# Minibinder mutations against an alphaproteobacterial dihydrofolate reductase

Target, dihydrofolate reductase from Alphaproteobacteria: MTPSRSAVRQVIRPSIVLIAAVSENGVIGRANALPWRLKSDMRHFRALTMGKPVVMGRKTYLSIGKPLPGRTNIVVSRDPAFAVAGVLVAGTLTAALEAARGDVLRRGTSETAIIGGAELYAQAMPVADRLEITRVHADIRGDAMFPSVDPAVWREVARKEQAAGPGDDADMTFITYRPAGAGGGSESSAL

Starting binder: MSILERARKKAEEIARERGLPPKDVVMVRLAEEGKLYVILFFFIEVDGEEKPVEIKVFVRRLKR

This is the structural model for those sequences.
């Protein structure tokens, strides 16, 4: 290909994927900690996020405790004094998503993962392209909730049952949702 | 002039020297080895492909 030809389209924008583990009663966290141990979900999460930028709030970062290996860690915090070794800190979700877009282009991948918490999930829901929800089959007391998944907006497109194995406190179901109405709508038009 | 404004102006100067007009610049902070940096991201087109450009500006040493 000769230089200066505009021959090939790049990724116009990366897909934004929300990834969360949610109890039967909608809980994603309690008092700065995850209320469960789910080794099977940790493996699922790693598979979904490895090699990609991950965007999270400060409370979620502190709950994890260290940067996730193999992923570009971006923390959203308005606190100008918040700084953590090996972590990019952005003042807004918008800035975090643009930094993530740069990382996607650099890595040659296609997705940005939003991994919590409740405030970021709520802010990102209107711009999300996919939800990867682990439904944790337990009722858990907690104060952080996942936003409602409106069935008029989100269509379940896949699910996989995962019985509790070693290191799992509960059975779980991995559920994938995509926009019901084909929001960017070029893949297969509804007639 | 704030640290962010100085970093932006430095990034724009470097881009100009390279013949690469900056646009859509965003800023993030990075702590590394006891130092605070600001990273400026912007995007350029090279041979029909959009590419990120990162400019890392030292800000100050972090207190222990």
């Amino acid at each position: 290909m000769t230089p200066s030809r505009s021959a090939v389209r790049q990724v116009i924008r990366p897909s934004i994927v929300l990834i969360a583990a949610v109890s039967e009663n909608g809980v994603i966290g309690r008092a700065n900690a995850l209320p469960w141990r789910l080794k099977s979900d940790m493996r699922h999460f790693r598979a979904l996020t490895m090699g990609k930028p991950v965007v999270m709030g400060r409370k979620t970062y502190l709950s994890i405790g260290k940067p996730l290996p193999g992923r570009t860690n971006i923390v959203v915090s308005r606190d100008p004094a918040f700084a953590v070794a090996g972590v990019l800190v952005a003042g807004t979700l918008t800035a975090a998503l643009e930094a993530a877009r740069g990382d996607v282009l650099r890595r040659g991948t296609s997705e940005t993962a939003i991994i919590g918490g409740a405030e970021l999930y709520a802010q990102a829901m209107p711009v999300a392209d996919r939800l990867e929800i682990t439904r944790v089959h337990a009722d858990i007391r907690g104060d952080a909730m996942f936003p409602s998944v409106d069935p008029a907006v989100w269509r379940e497109v896949a699910r996989k049952e995962q019985a509790a194995g070693p290191g799992d406190d509960a059975d779980m179901t991995f559920i994938t949702y995509r926009p019901a109405g084909a929001g960017g709508g070029s893949e297969s038009s509804a007639l | 002039m704030s640290i962010l404004e100085r970093a932006r102006k430095k990034a724009e100067e470097i881009a100009r020297e390279r013949g690469l007009p900056p646009k859509d610049v965003v800023m993030v902070r990075l702590a590394e080895e006891g130092k605070l940096y600001v990273i400026l991201f912007f995007f350029i087109e090279v041979d029909g492909e959009e590419k990120p450009v990162e400019i890392k500006v030292f800000v100050r040493r972090l207190k222990r």

All structures and binding effects described here were predicted by computation, not measured.

## 1. Binder positions 43, 47 and 50

The first design changed phenylalanine 43 to tyrosine, aspartate 47 to glutamate and glutamate 50 to arginine. Phe43 had rested on the target's helical Arg101, Gly102 and Leu105, Glu50 had formed a salt bridge with Arg101, and Asp47 had no lasting contact. Predicted binding was sharply reduced, so the starting binder remained the template. No reliable complex emerged, but placing a positive charge opposite Arg101 plausibly contributed.

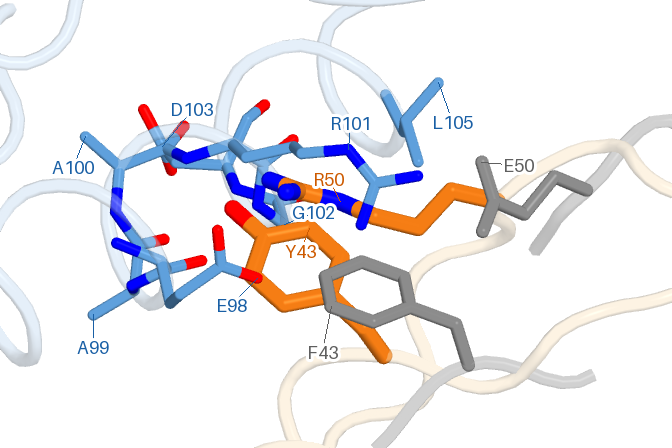
Arg50 and Tyr43 overlaid on the earlier pose near target Arg101, Gly102 and Leu105, with old side chains gray, new ones orange and target residues blue. Here and below, any dashes link polar atoms that lie close in one sampled model; the discussion ignores those that don't recur across predictions.

## 2. Binder positions 30 and 49

Leucine 30, which lay against target Leu88, was changed to valine, and glutamate 49, which touched target Gln10, to threonine. The design was far less likely to bind, by the model, and was discarded. Its placement was uncertain; the shorter valine may have fitted Leu88 poorly.

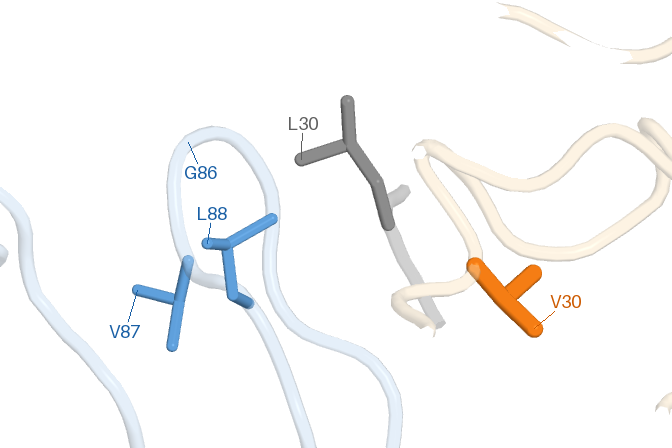
Val30 overlaid on the earlier pose beside target Gly86, Val87 and Leu88.

## 3. Binder positions 26, 28 and 52

The mutations were valine 26 to isoleucine, valine 28 to leucine and proline 52 to histidine. On the target, Val26 had touched Glu98, Val28 had touched Leu88 and Ala90, and Pro52 had covered Gly102 and Leu105. Predicted binding was essentially unchanged, and the template stayed. Ile26 additionally reached Ala95 and Leu28 reached Ala99, while His52 traded Leu105 for a hydrogen bond to Arg106. Gains and losses may have balanced.

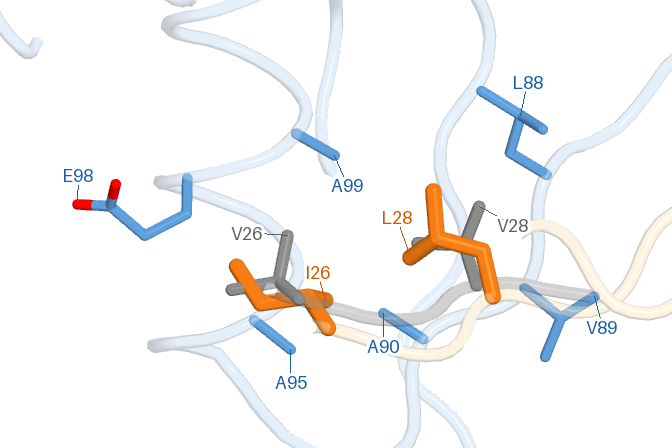
Leu28 and Ile26 with target Leu88, Ala90, Ala95, Glu98 and Ala99.

## 4. Binder positions 14, 17, 31 and 41

This design changed isoleucine 14 to threonine, glutamate 17 to arginine, alanine 31 to leucine and phenylalanine 41 to isoleucine. Only the last two had engaged the target: Ala31 at Ala83, Val84 and the Gly86 backbone, and Phe41 at Ala99. Predicted binding was improved, making this the template. Both replacements kept those contacts, and Leu31 added Ala85. Extra nonpolar packing may have helped, although no mutation was tested alone.

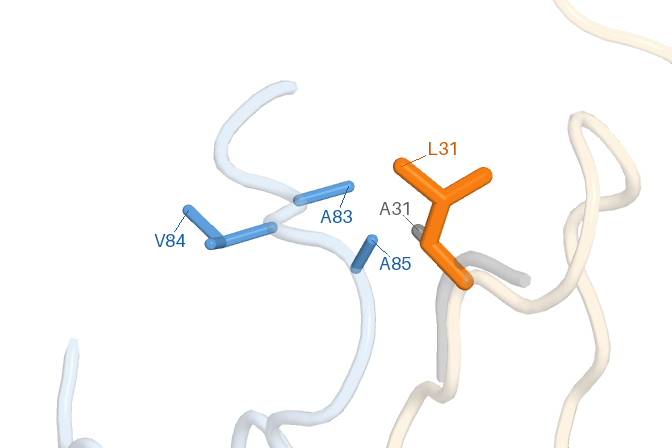
Leu31 beside target Ala83, Val84 and Ala85.

## 5. Binder positions 30 and 31

Leucine 30, against target Leu88, was changed to isoleucine, and leucine 31, against the target's Ala83–Gly86 loop, back to alanine. The pair was expected to reduce affinity greatly and was rejected. No dependable pose was found. Because alanine had served at 31 before, suspicion fell on isoleucine, which, like valine, branches next to the backbone.

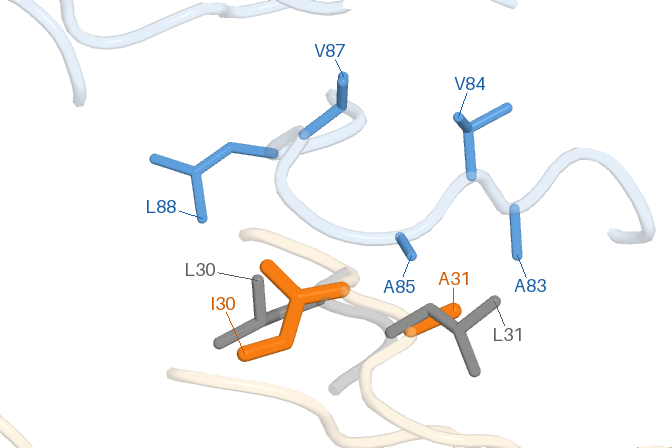
Ala31 and Ile30 overlaid on the earlier pose near target Ala83, Val84, Ala85 and Leu88.

## 6. Binder positions 4 and 25

Leucine 4, a helix residue touching target Pro80, was changed to phenylalanine, and valine 25, a loop residue without stable contact, to serine. The design was much more likely to bind, by the model, and became the template. Phe4 only grazed Pro80 and Ser25 stayed clear, so the contacts did not explain the gain.

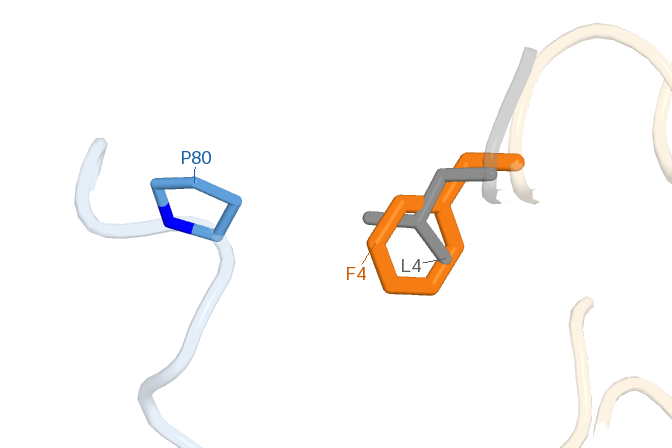
Phe4 and target Pro80.

## 7. Binder positions 3, 31 and 49

The mutations were isoleucine 3 to glutamate, leucine 31 to alanine and glutamate 49 to glutamine. Only Leu31 had consistently touched the target, along the Ala83–Gly86 loop. Together they were expected to enhance affinity, and all entered the template. Ala31 lost the side-chain packing but kept the backbone hydrogen bond to Gly86, suggesting that leucine's bulk was dispensable. No new contact accounted for the improvement.

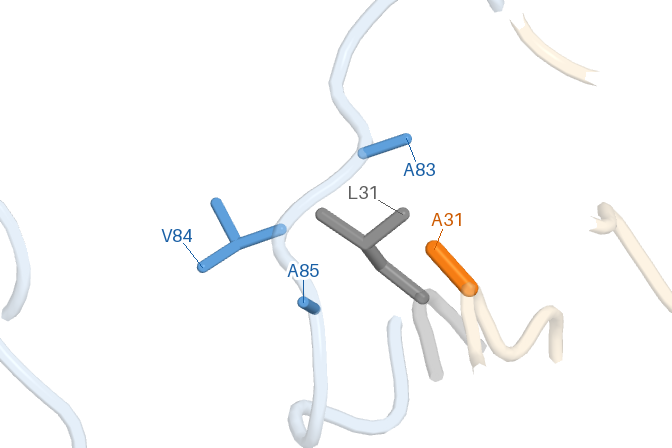
Ala31 with target Ala83, Val84 and Ala85.

## 8. Binder positions 30, 43, 47 and 50

This design changed leucine 30 to isoleucine, phenylalanine 43 to methionine, aspartate 47 to serine and glutamate 50 to aspartate. Leu30 had touched target Gly86 and Leu88, Phe43 and Glu50 had held the helix around Arg101, and Asp47 had been free. Predicted binding was strongly reduced, and the template was retained. With no trustworthy complex, the cause remained open, though Ile30 again accompanied a large loss.

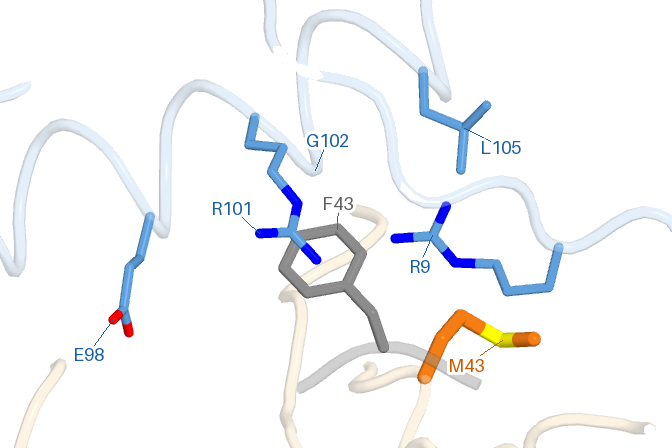
Met43 with target Arg101, Gly102 and Leu105.

## 9. Binder positions 29, 45, 47 and 49

The mutations were arginine 29 to glutamate, glutamate 45 to asparagine, aspartate 47 to glutamate and glutamine 49 to serine. Arg29 had hydrogen-bonded to the backbone of target Asp79, Phe82 and Val89 and packed against Pro80 and Val89. Glu45 had brushed target Arg9, and the others lacked steady partners. The model rated binding far less likely, and the design was dropped. Its pose was unresolved, but glutamate cannot donate arginine's side-chain hydrogen bonds to backbone carbonyls.

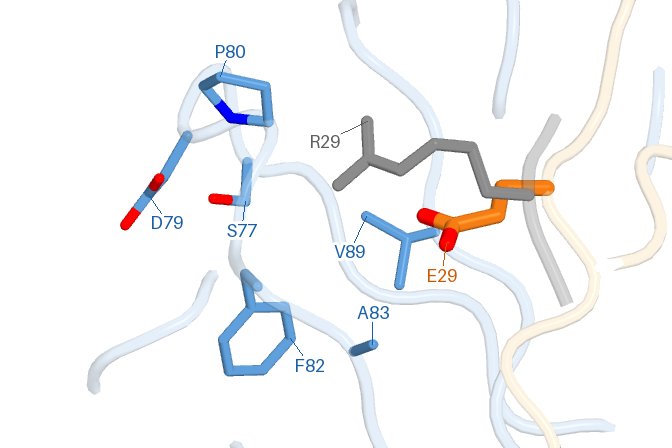
Glu29 overlaid on the earlier pose near target Asp79, Pro80, Phe82 and Val89.

## 10. Binder positions 39, 49 and 52

Isoleucine 39 was changed to leucine, glutamine 49 to glutamate and proline 52 to alanine. Ile39 had skimmed target Leu88, Gln49 had been free, and Pro52 had covered target Gly102 and Leu105. Predicted binding was reduced, leaving the template in place. Ala52 scarcely reached either helix residue, a possible cause, while Leu39 stayed marginal.

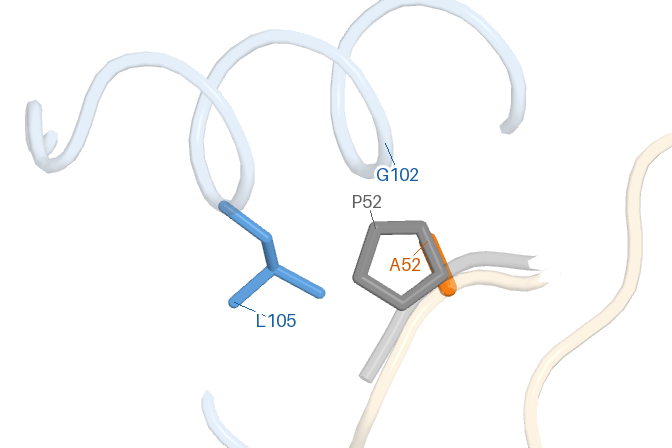
Ala52 with target Gly102 and Leu105.

## 11. Binder positions 28, 29 and 45

This design changed valine 28 to methionine, arginine 29 to tyrosine and glutamate 45 to aspartate. Val28 had touched target Ala90, Arg29 had held the Asp79–Phe82 loop and Val89, and Glu45 had grazed Arg9. The set was expected to reduce affinity substantially and was not kept. Met28 shifted to Leu88 and Ala99, Asp45 lost contact, and binder Ala31 regained Ala83 and Val84. Tyr29 kept Val89 but released the loop, probably the costliest change.

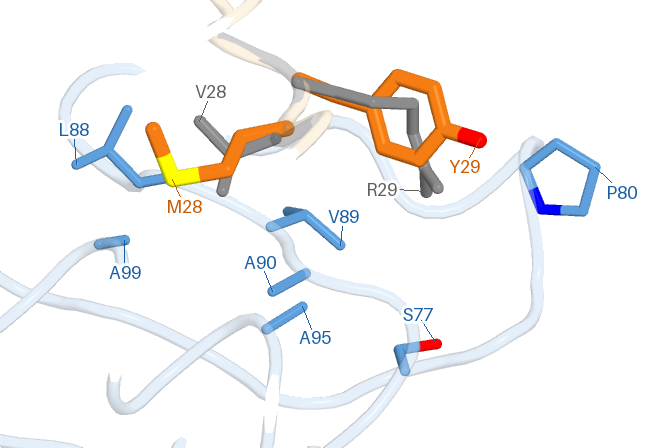
Tyr29 and Met28 with target Pro80, Leu88, Val89, Ala90 and Ala99.

## 12. Binder positions 31, 41, 45 and 54

The mutations were alanine 31 to glycine, isoleucine 41 to alanine, glutamate 45 to arginine and glutamate 54 to lysine. The old residues had, respectively, bonded to target Gly86, packed against Ala99, brushed Arg9 and formed a salt bridge with Arg106. Predicted binding fell steeply, and the template stood. No credible pose resulted; a looser strand, lost packing and positive charges facing arginines could each have contributed.

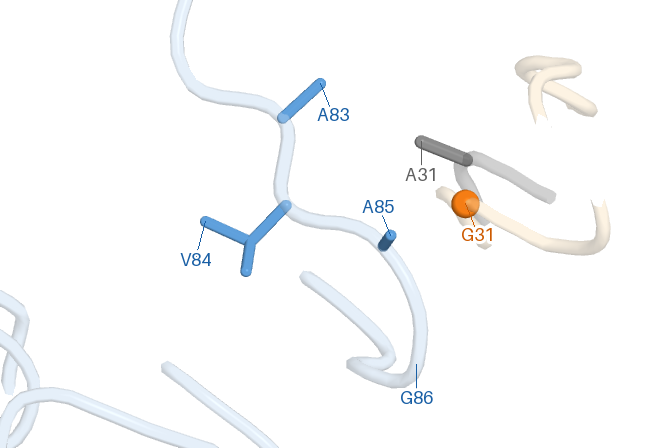
Gly31 beside target Ala83, Val84, Ala85 and Gly86.

## 13. Binder positions 4, 43, 50 and 52

This design changed phenylalanine 4 to tyrosine, phenylalanine 43 to methionine, glutamate 50 to arginine and proline 52 to alanine. Phe4 had touched target Pro80, and the others the Arg101–Leu105 helix face. By the model, it was much less likely to bind, and it was set aside. Tyr4 gained a hydrogen bond to the Pro80 backbone, but Met43 kept only Leu105, Ala52 kept only Gly102, and Arg50 sat close to Arg101. Thinner packing and charge repulsion probably outweighed the new bond.

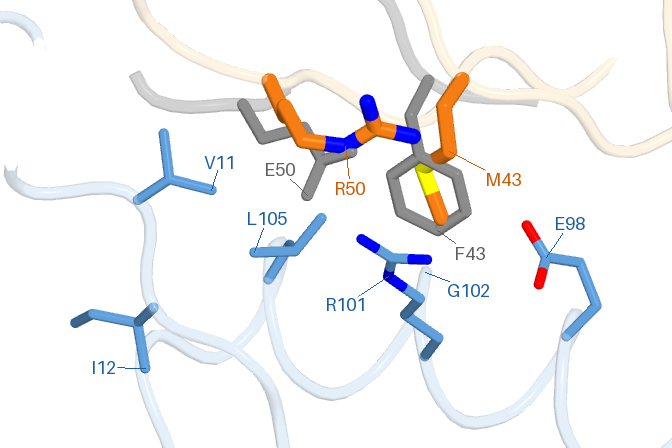
Met43 and Arg50 with target Arg101, Gly102 and Leu105.

## 14. Binder positions 28, 43 and 52

Valine 28, against target Ala90, was changed to isoleucine. Phenylalanine 43 went to histidine and proline 52 to alanine; both had covered target Gly102 and Leu105. Predicted binding was markedly reduced, so none was adopted. Ile28 added Leu88 and Ala99, and His43 hydrogen-bonded to Arg101 and the Glu98 backbone. However, positions 43 and 52 both lost Leu105, which binder Glu50 now touched. Polar contacts apparently could not replace the nonpolar cover.

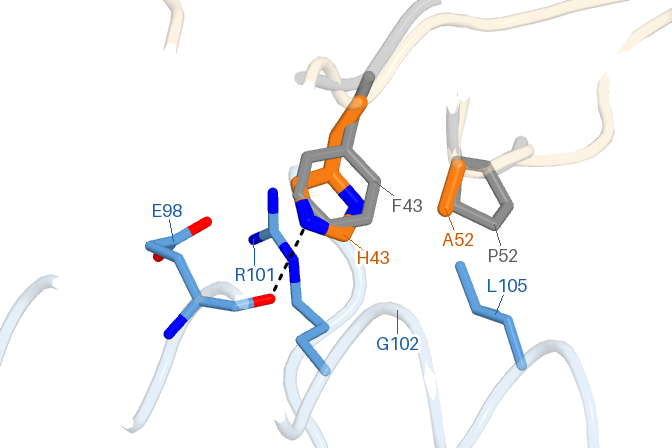
His43 and Ala52 with target Glu98, Arg101, Gly102 and Leu105.

## 15. Binder positions 8 and 39

Arginine 8, without a steady partner, was changed to lysine, and isoleucine 39, lightly touching target Leu88, to leucine. These mutations were expected to reduce affinity, and the template was kept. Their own contacts were unaltered, but binder Phe4 lost Pro80 and Phe43 gained Glu98, hinting at an indirect shift. Leu39 had also appeared in design 10, so that loss could not be assigned to Ala52 alone.

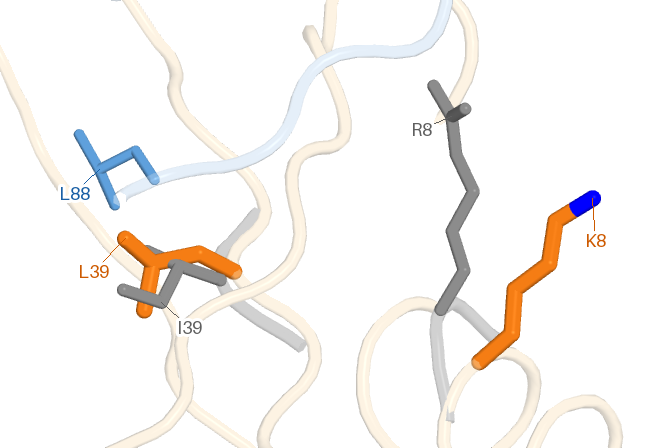
The Leu39 and Lys8 mutations, with target Leu88 drawn.

## 16. Binder positions 36, 43, 48 and 52

The mutations were leucine 36 to tyrosine, phenylalanine 43 to aspartate, glycine 48 to tyrosine and proline 52 to tyrosine. Leu36 had skimmed target Ala83, Gly48 had been free, and Phe43 and Pro52 had covered target Gly102 and Leu105. Predicted binding was greatly reduced, and the design was discarded. The complex could not be placed reliably, but a charged aspartate seemed ill suited to that nonpolar patch.

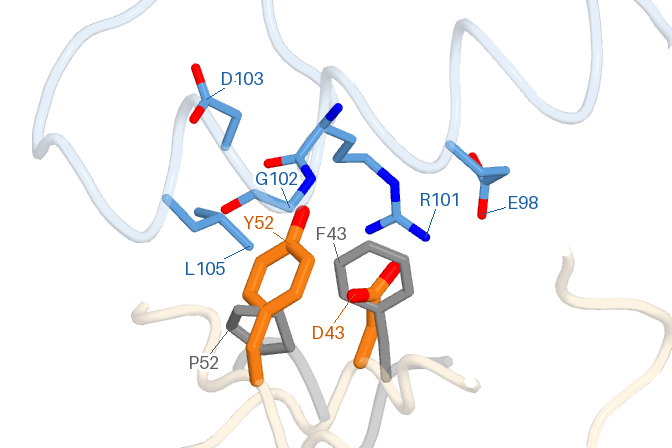
Asp43 and Tyr52 overlaid on the earlier pose near target Arg101, Gly102 and Leu105.

## Final design and target preferences

Design 7 was the best overall, with a confidently modelled interface and predicted binding far above the starting binder's. It carried Glu3, Phe4, Thr14, Arg17, Ser25, Ile41 and Gln49, with position 31 restored to alanine.

Final binder: MSEFERARKKAEETARRRGLPPKDSVMVRLAEEGKLYVILIFFIEVDGQEKPVEIKVFVRRLKR

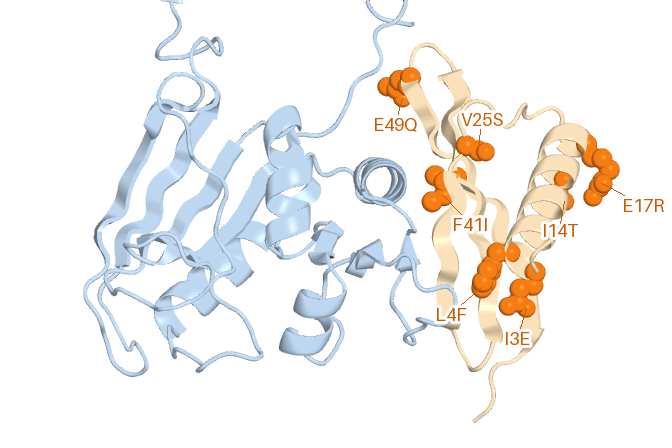
The final complex, with the target pale blue, the binder pale orange and side chains differing from the start as orange spheres.

The predictions favored a binder strand bonded through the backbone of positions 29 and 31 to target Val89 and Gly86. Along it, they favored Arg29 donating hydrogen bonds to the Asp79–Phe82 loop and Leu30 against Leu88. Modest nonpolar side chains at 26, 28 and 41 suited the target's Ala95, Ala90 and Ala99, and alanine sufficed at 31.

On the target helix, the predictions favored Phe43 and Pro52 covering Gly102 and Leu105, with Glu50 and Glu54 pairing with Arg101 and Arg106. They disfavored designs with positive charges at 50 or 54, valine or isoleucine at 30, leucine at 39, alanine at 52, or any tested replacement of Arg29 or Phe43. Because mutations always came in groups, each single-position preference remained an inference.